Editing a minibinder against the carbon storage regulator

A protein surface built largely from β-strands poses a mixed chemical problem: a binder must cover nonpolar side chains while finding partners for the backbone groups and charges that it takes away from water. The carbon storage regulator of Gammaproteobacteria presented such a site.

Target sequence: MGLILARRIDQEFVLFAAAGANPAQLAEQLKEGIRIRVHDIENGKAYVDISAPQDITILRSELIRSA

Starting binder, a 90-residue minibinder: SNNELIKTIKVPLDEKIIENLIDIEALISKDDGKLYLSANFAYEIDGVLQSANYVVELEVKDKDEYDSLKNGSPVPYYIEDNIVYFLIYA

Predicted structure:
């Protein structure tokens, strides 16, 4: 089980290359894929299970423009 | 129903993460008959957004404790001395 995020309709999460990641190592890590599983849907929310390599940053989109 | 503190999870964070912390989101997850704390720490250093994730299986005493916790429930926390204390109520 990876990171669980709760998202309502129209809400986003974003995946980035982590700060300082080695590009060749990241490309190799991505050969295994990033797994995104709908873990549960309840009360108007989707609970999303995200399994990604260490060099992928996962953020809720509302945090990206914090001002 | 969730009036009693049953477990505290302590997560030490690097001082640079604490000083630059934007937000923490932590949820209870029930998966395959097991309980988890799933936490995302978002922070920004030198204008670069970053995150750290913390996922840990929680010990349960019995079936009643397992059933008292709801999947997706937010987990409150406080921070003291560069340690995040997640407070799990049932």
């Amino acid at each position: 089980m990876g990171l669980i995020l709760a998202r309502r309709i129209d809400q986003e999460f974003v995946l980035f290359a982590a700060a300082g990641a080695n590009p060749a190592q990241l490309a190799e890590q991505l050969k295994e894929g990033i797994r995104i599983r709908v873990h549960d849907i309840e009360n108007g929310k989707a609970y999303v299970d995200i399994s990604a390599p260490q060099d992928i940053t996962i953020l809720r989109s509302e945090l990206i423009r914090s001002a | 129903s969730n009036n009693e503190l049953i477990k505290t999870i302590k997560v030490p964070l690097d001082e640079k993460i604490i000083e630059n912390l934007i937000d923490i989101e932590a949820l209870i997850s029930k998966d395959d008959g097991k309980l988890y704390l799933s936490a995302n720490f978002a922070y920004e250093i030198d204008g670069v957004l970053q995150s750290a994730n913390y996922v840990v299986e929680l010990e349960v005493k019995d079936k009643d404790e397992y059933d008292s916790l709801k999947n997706g429930s937010p987990v409150p926390y406080y921070i003291e001395d560069n340690i995040v204390y997640f407070l799990i109520y049932a």

Every structure, gain, loss and neutral result described here was estimated by computation, not measured. All edits were made in the binder, on the best design so far, called the incumbent. Residues belong to the binder unless marked as the target's.

1. The first candidate carried S51Y. In strand 4, S51 hydrogen-bonded to the backbone of target I58 and packed against target L59. Predicted binding was greatly reduced, and no reliable complex emerged. Tyrosine was probably too large to put its hydroxyl where serine's had been.

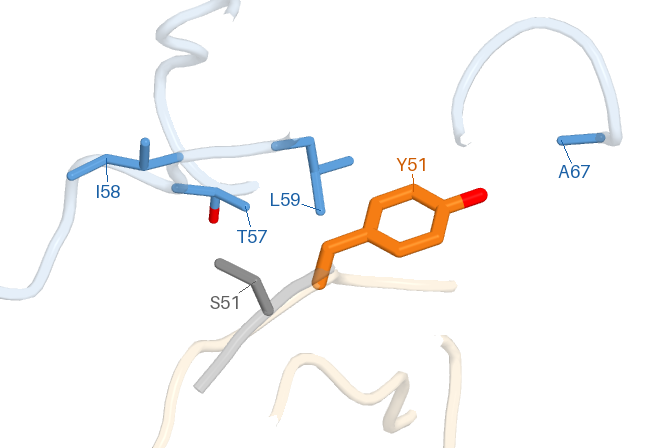
S51Y near target T57, I58 and L59, with the old side chain in gray, the new one in orange and target residues in blue. Throughout, dashed lines are the polar contacts of just the one model drawn; the text counts only contacts that most of the models share.

2. K30T changed a strand 2 residue whose backbone hydrogen-bonded to target H39. The edit was expected to reduce affinity sharply, and the binder's placement became uncertain. Threonine can make the same backbone bond, so the contacts offered no direct explanation.

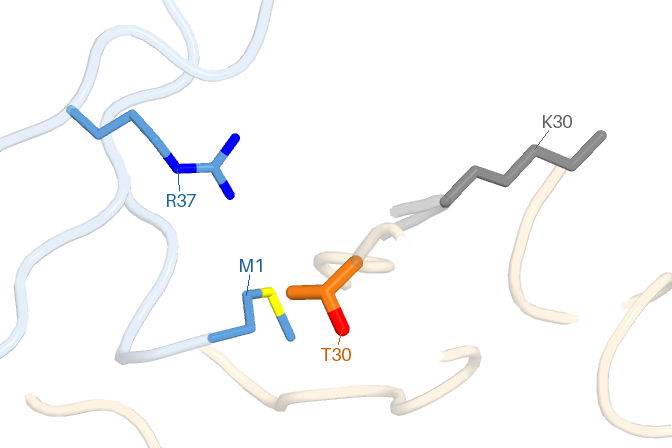
K30T, laid onto the incumbent's pose, near target M1 and R37.

3. L49I, Q50E and V55G all fell in strand 4. L49 packed against target L59 and I64, Q50 rested on target A19, and V55 grazed the target's first three residues. Predicted binding was reduced, with no dependable pose. Altered branching, an added charge or a strand loosened by glycine could each have been responsible.

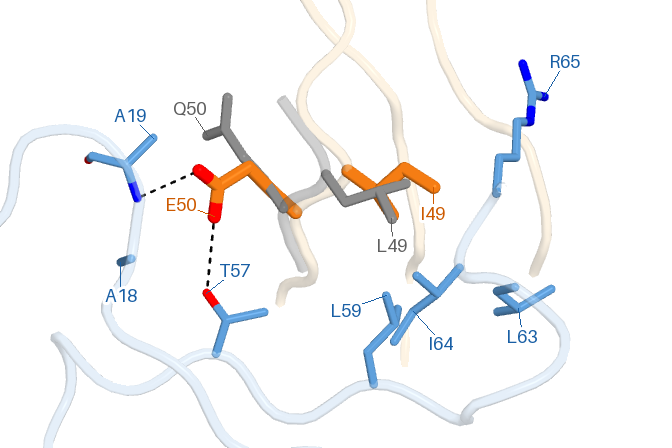
L49I and Q50E near target A19, L59 and I64.

4. This candidate combined N40V, S51Y and N71D. N40, in strand 3, packed on target L3 and, like S51, bonded to the backbone of target I58. The loop residue N71 hydrogen-bonded to target D40. Predicted affinity fell steeply, and no trustworthy pose was found. Valine lacks a side-chain hydrogen-bonding group, but S51Y alone had been similarly damaging, so the other edits could not be judged.

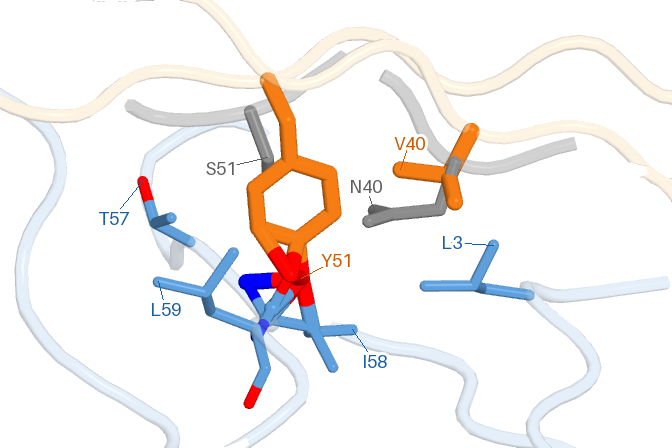
S51Y and N40V near target L3, I58 and L59.

5. K30Y put an aromatic ring on the residue whose backbone bonded to target H39. Predicted binding was reduced. Y30 kept that bond, but neighboring S29 lost its own hydrogen bond to target H39 and packed on target I4 instead. The ring may have shifted this stretch of strand.

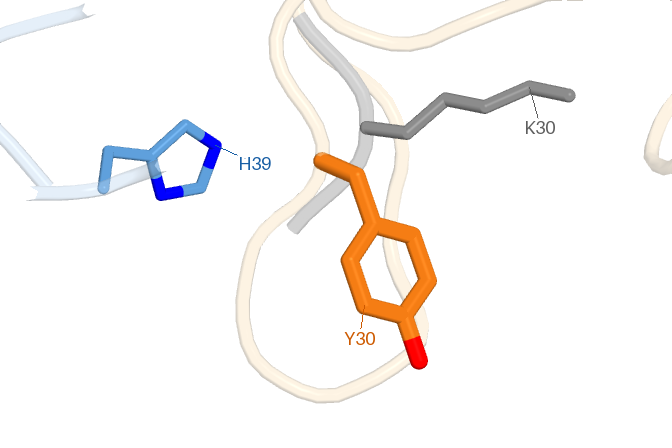
K30Y beside target H39.

6. E25D shortened an acidic side chain in strand 2 that packed against target R60 and formed a salt bridge with it. The edit was expected to enhance affinity, and the candidate became the incumbent. D25 kept the packing but lost the salt bridge, so the contacts did not explain the gain. A shorter side chain may cost less to immobilize.

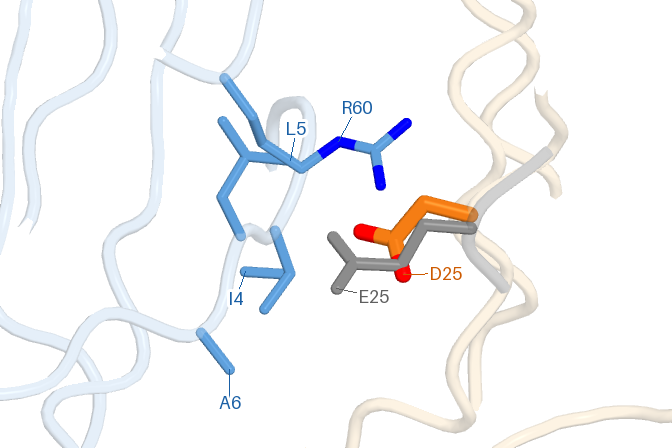
E25D near target I4, L5, A6 and R60.

7. K30T was next combined with A42I and K70N. K30 supplied its backbone bond to target H39, A42 in strand 3 lightly touched target L59 and L63, and the loop residue K70 grazed target E42. Predicted binding was greatly reduced, and the complex could not be modelled with confidence. K30T had done this alone and may have sufficed here.

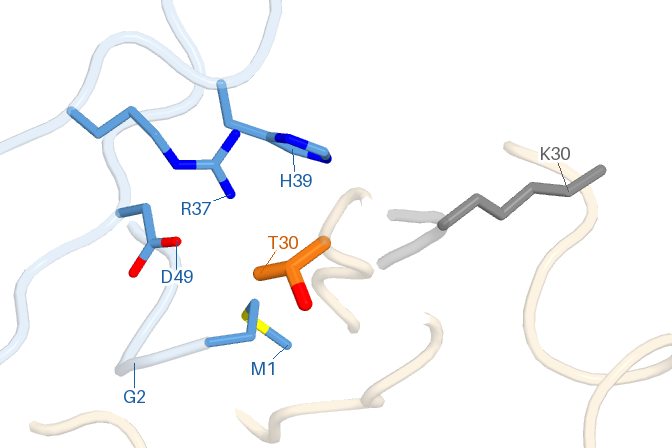
K30T, laid onto the incumbent's pose, near target M1, R37 and H39.

8. N53L replaced a strand 4 asparagine that packed on target L3. A large loss of affinity was predicted, with no credible pose. Although leucine might seem a natural partner for another leucine, the position may have needed asparagine's smaller, flatter, polar end.

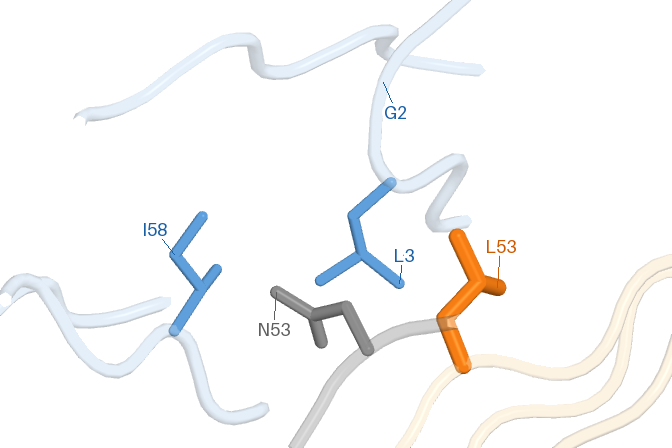
N53L near target G2, L3 and I58.

9. A42Q, L49M and N71D came together. A42 skimmed target L59 and L63, L49 packed on target L59 and I64, and N71 hydrogen-bonded to target H39 and D40. Predicted binding dropped markedly. Q42 packed on both target leucines and bonded to the backbone of target R60, M49 kept the old contacts, and D71 held target H39 while facing the like charge of target D40. Meanwhile, S29 lost its bond to target H39, and N40 traded the backbone of target I58 for target R60. The new contacts may have displaced better ones, though no edit was isolated.

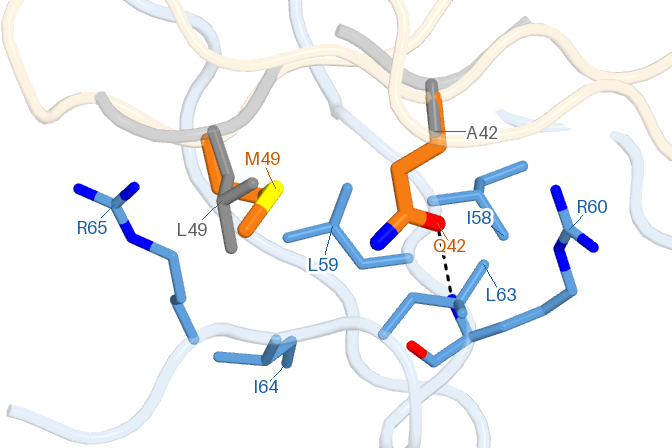
L49M and A42Q near target L59, R60, L63 and I64.

10. S29G removed a strand 2 side chain that packed on target M1 and hydrogen-bonded to target H39. Predicted binding was reduced. G29 hardly reached either residue, K30 lost its backbone bond, and D31 lost its salt bridge to target R37 and its packing on target H39. D25 gained a salt bridge to target R60, but glycine had apparently unsettled its immediate neighbors in this sequence context.

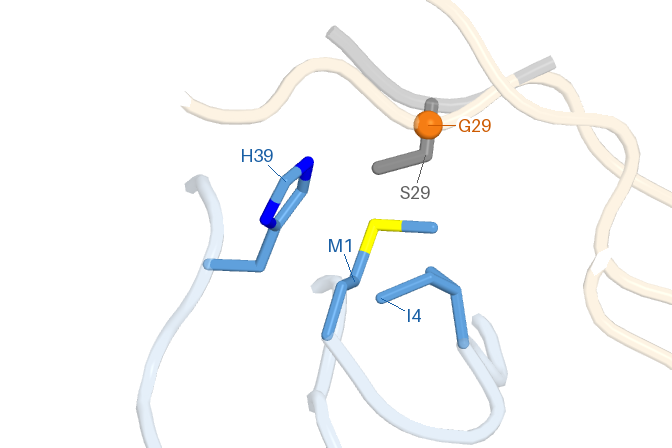
S29G near target M1, I4 and H39.

11. S29G was then joined by D31E and N71D. S29 contacted target M1 and H39, as did D31, which also paired with target R37 close to the acidic target D49. N71 bonded to target H39 and D40. Predicted binding was improved, and all three edits were carried forward. G29 only brushed target M1. E31 gave up the packing but kept the salt bridge, still near target D49, while D71 bonded to and packed on target H39 despite the nearby target D40. Glutamate's longer reach or the closer contact at 71 may have compensated for glycine, but their shares were not separated.

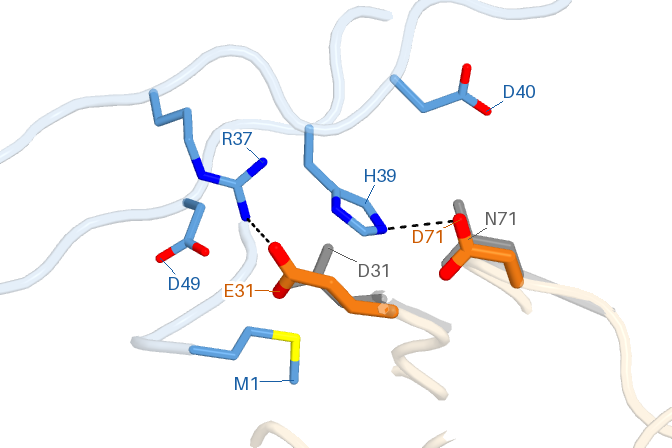
D31E and N71D near target R37, H39, D40 and D49.

12. This candidate carried D25E, L27F and K70R. D25 packed on target R60, L27 in strand 2 lay against target I4 and Y47, and K70 had only marginal contact with target E42 and N43. The set was expected to reduce affinity greatly. E25 regained its salt bridge and F27 additionally reached target A6, whereas R70 made no lasting contact and D71 stopped packing on target H39. Reversing the earlier gain at 25 probably contributed, and the ring may have crowded the interface.

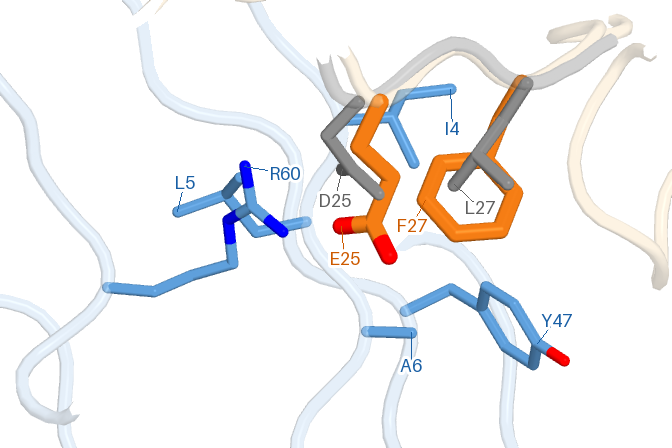
L27F and D25E near target I4, A6, Y47 and R60.

13. Q50N was combined with L58F and I83T. Q50 packed on target A19, while L58 in a loop and I83 in strand 6 had no persistent target contact. Predicted binding was improved, making this the new incumbent. N50 only grazed target A19, T57 and L59, and F58 and T83 made no lasting contact. The interface did not account for the gain, which may have arisen within the binder's own fold.

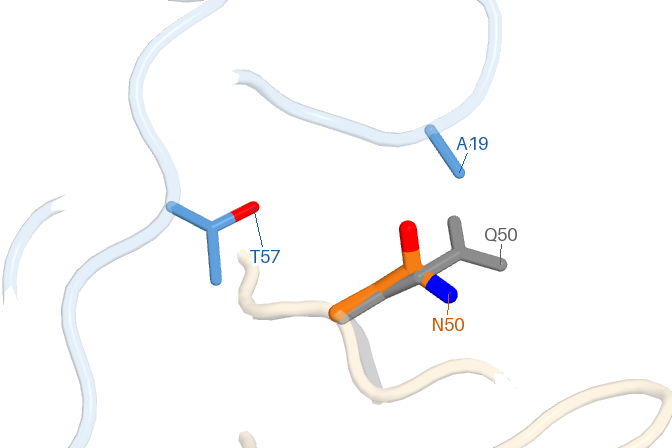
Q50N near target A19 and T57.

14. E31F, L49G and V55A altered the salt bridge to target R37, the packing on target L59 and I64, and the packing on target M1 and G2, respectively. Predicted binding was much reduced. F31 lay on target M1 and H39 without an ion pair, A55 kept valine's contacts, and G49 scarcely touched target F16 and L59. Uncovering the nonpolar patch at target L59 and I64 was a plausible, though unproven, cause.

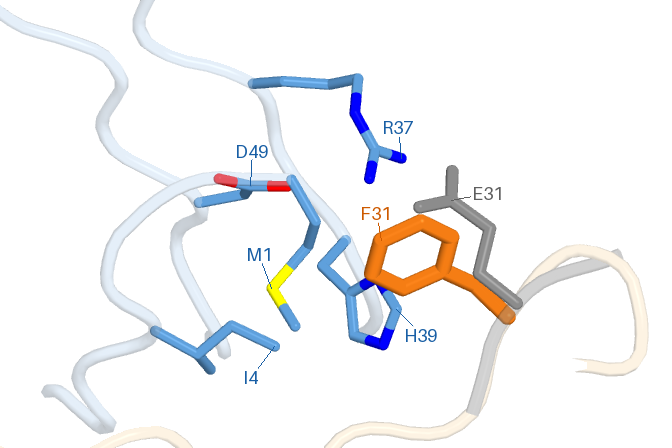
E31F near target M1, R37 and H39.

15. N50L, N53L and K70H were tried together. N50 skimmed target A19, T57 and L59, N53 packed on target L3, and K70 in this incumbent formed a salt bridge with target E42. Predicted affinity declined severely. Both leucines kept the earlier contacts, but H70, usually uncharged, lost the salt bridge. N53L, already harmful alone, was the likeliest contributor.

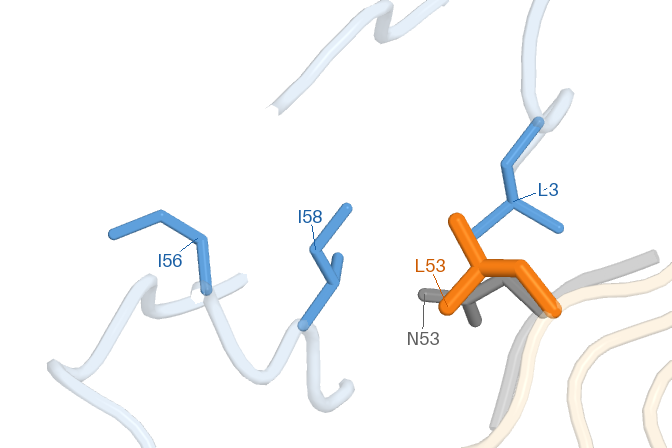
N53L near target L3, I56 and I58.

16. This candidate contained L27N, G29Y and S73D. L27 packed on target I4 and Y47, G29 brushed target M1, and the loop residue S73 had no regular partner. Predicted binding was greatly reduced. N27 bonded to the backbone of target I4 but left target Y47. Y29 packed on target M1, I4 and H39 and bonded to the backbone of target G2, while D73 stayed unengaged. The K70 salt bridge disappeared, as did the packing of V55 on target M1 and of D71 on target H39. Tyrosine may have wedged these surfaces apart, although polarity at 27 could also have been costly.

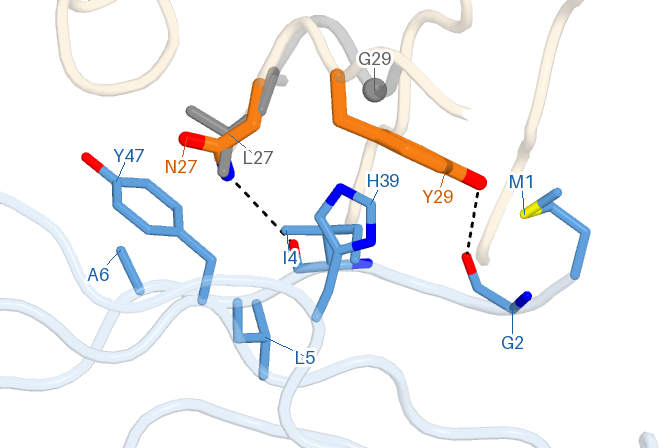
L27N and G29Y near target M1, I4, H39 and Y47.

17. E31R reversed the charge of a residue that formed a salt bridge with target R37 and lay near target D49. Predicted binding was essentially unchanged, and the incumbent was retained. R31 packed against target R37 despite their like charges. With both a positive and a negative target residue nearby, attraction and repulsion may have roughly balanced for either charge.

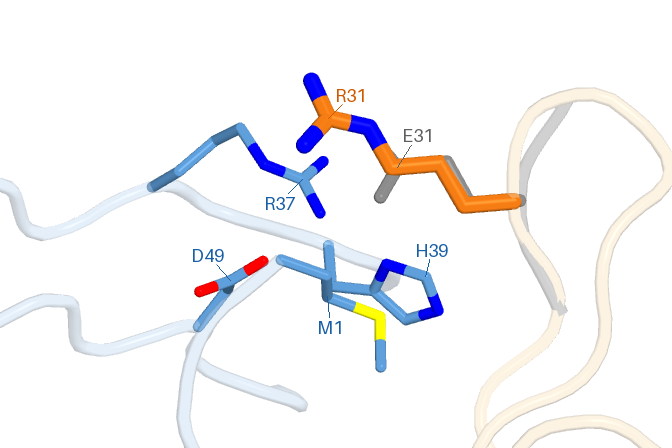
E31R near target M1, R37, H39 and D49.

The best design was candidate 13, carrying E25D, S29G, D31E, Q50N, L58F, N71D and I83T. Its interface was modelled with confidence, and its predicted binding was greatly improved over the start.

Final sequence: SNNELIKTIKVPLDEKIIENLIDIDALIGKEDGKLYLSANFAYEIDGVLNSANYVVEFEVKDKDEYDSLKDGSPVPYYIEDNTVYFLIYA

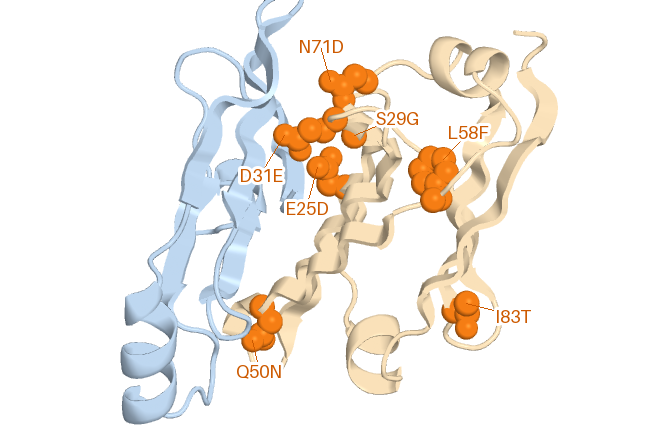
The final complex, with the target in pale blue, the binder in pale orange and side chains that differ from the start as orange spheres.

The predictions favored compact polar side chains along the target's strands: S38 and N40 bonding to the backbone of target I4 and I58, S51 also bonding to target I58, and N53 against target L3. They favored keeping leucine at 27, on target I4 and Y47, and at 49, on target L59 and I64, although those positions were edited only in combinations. Y36 and V55 covered the target's amino terminus.

Around this core, the favored design met target R60 with D23 and the short D25, target H39 with the K30 backbone and D71, and target E42 with K70. Position 31 accepted either charge, and glycine at 29 was favored only alongside E31 and D71. The predictions argued against tyrosine at 51, leucine at 53, and threonine or tyrosine at 30, and against assuming that a bulkier side chain or an extra salt bridge would improve the fit.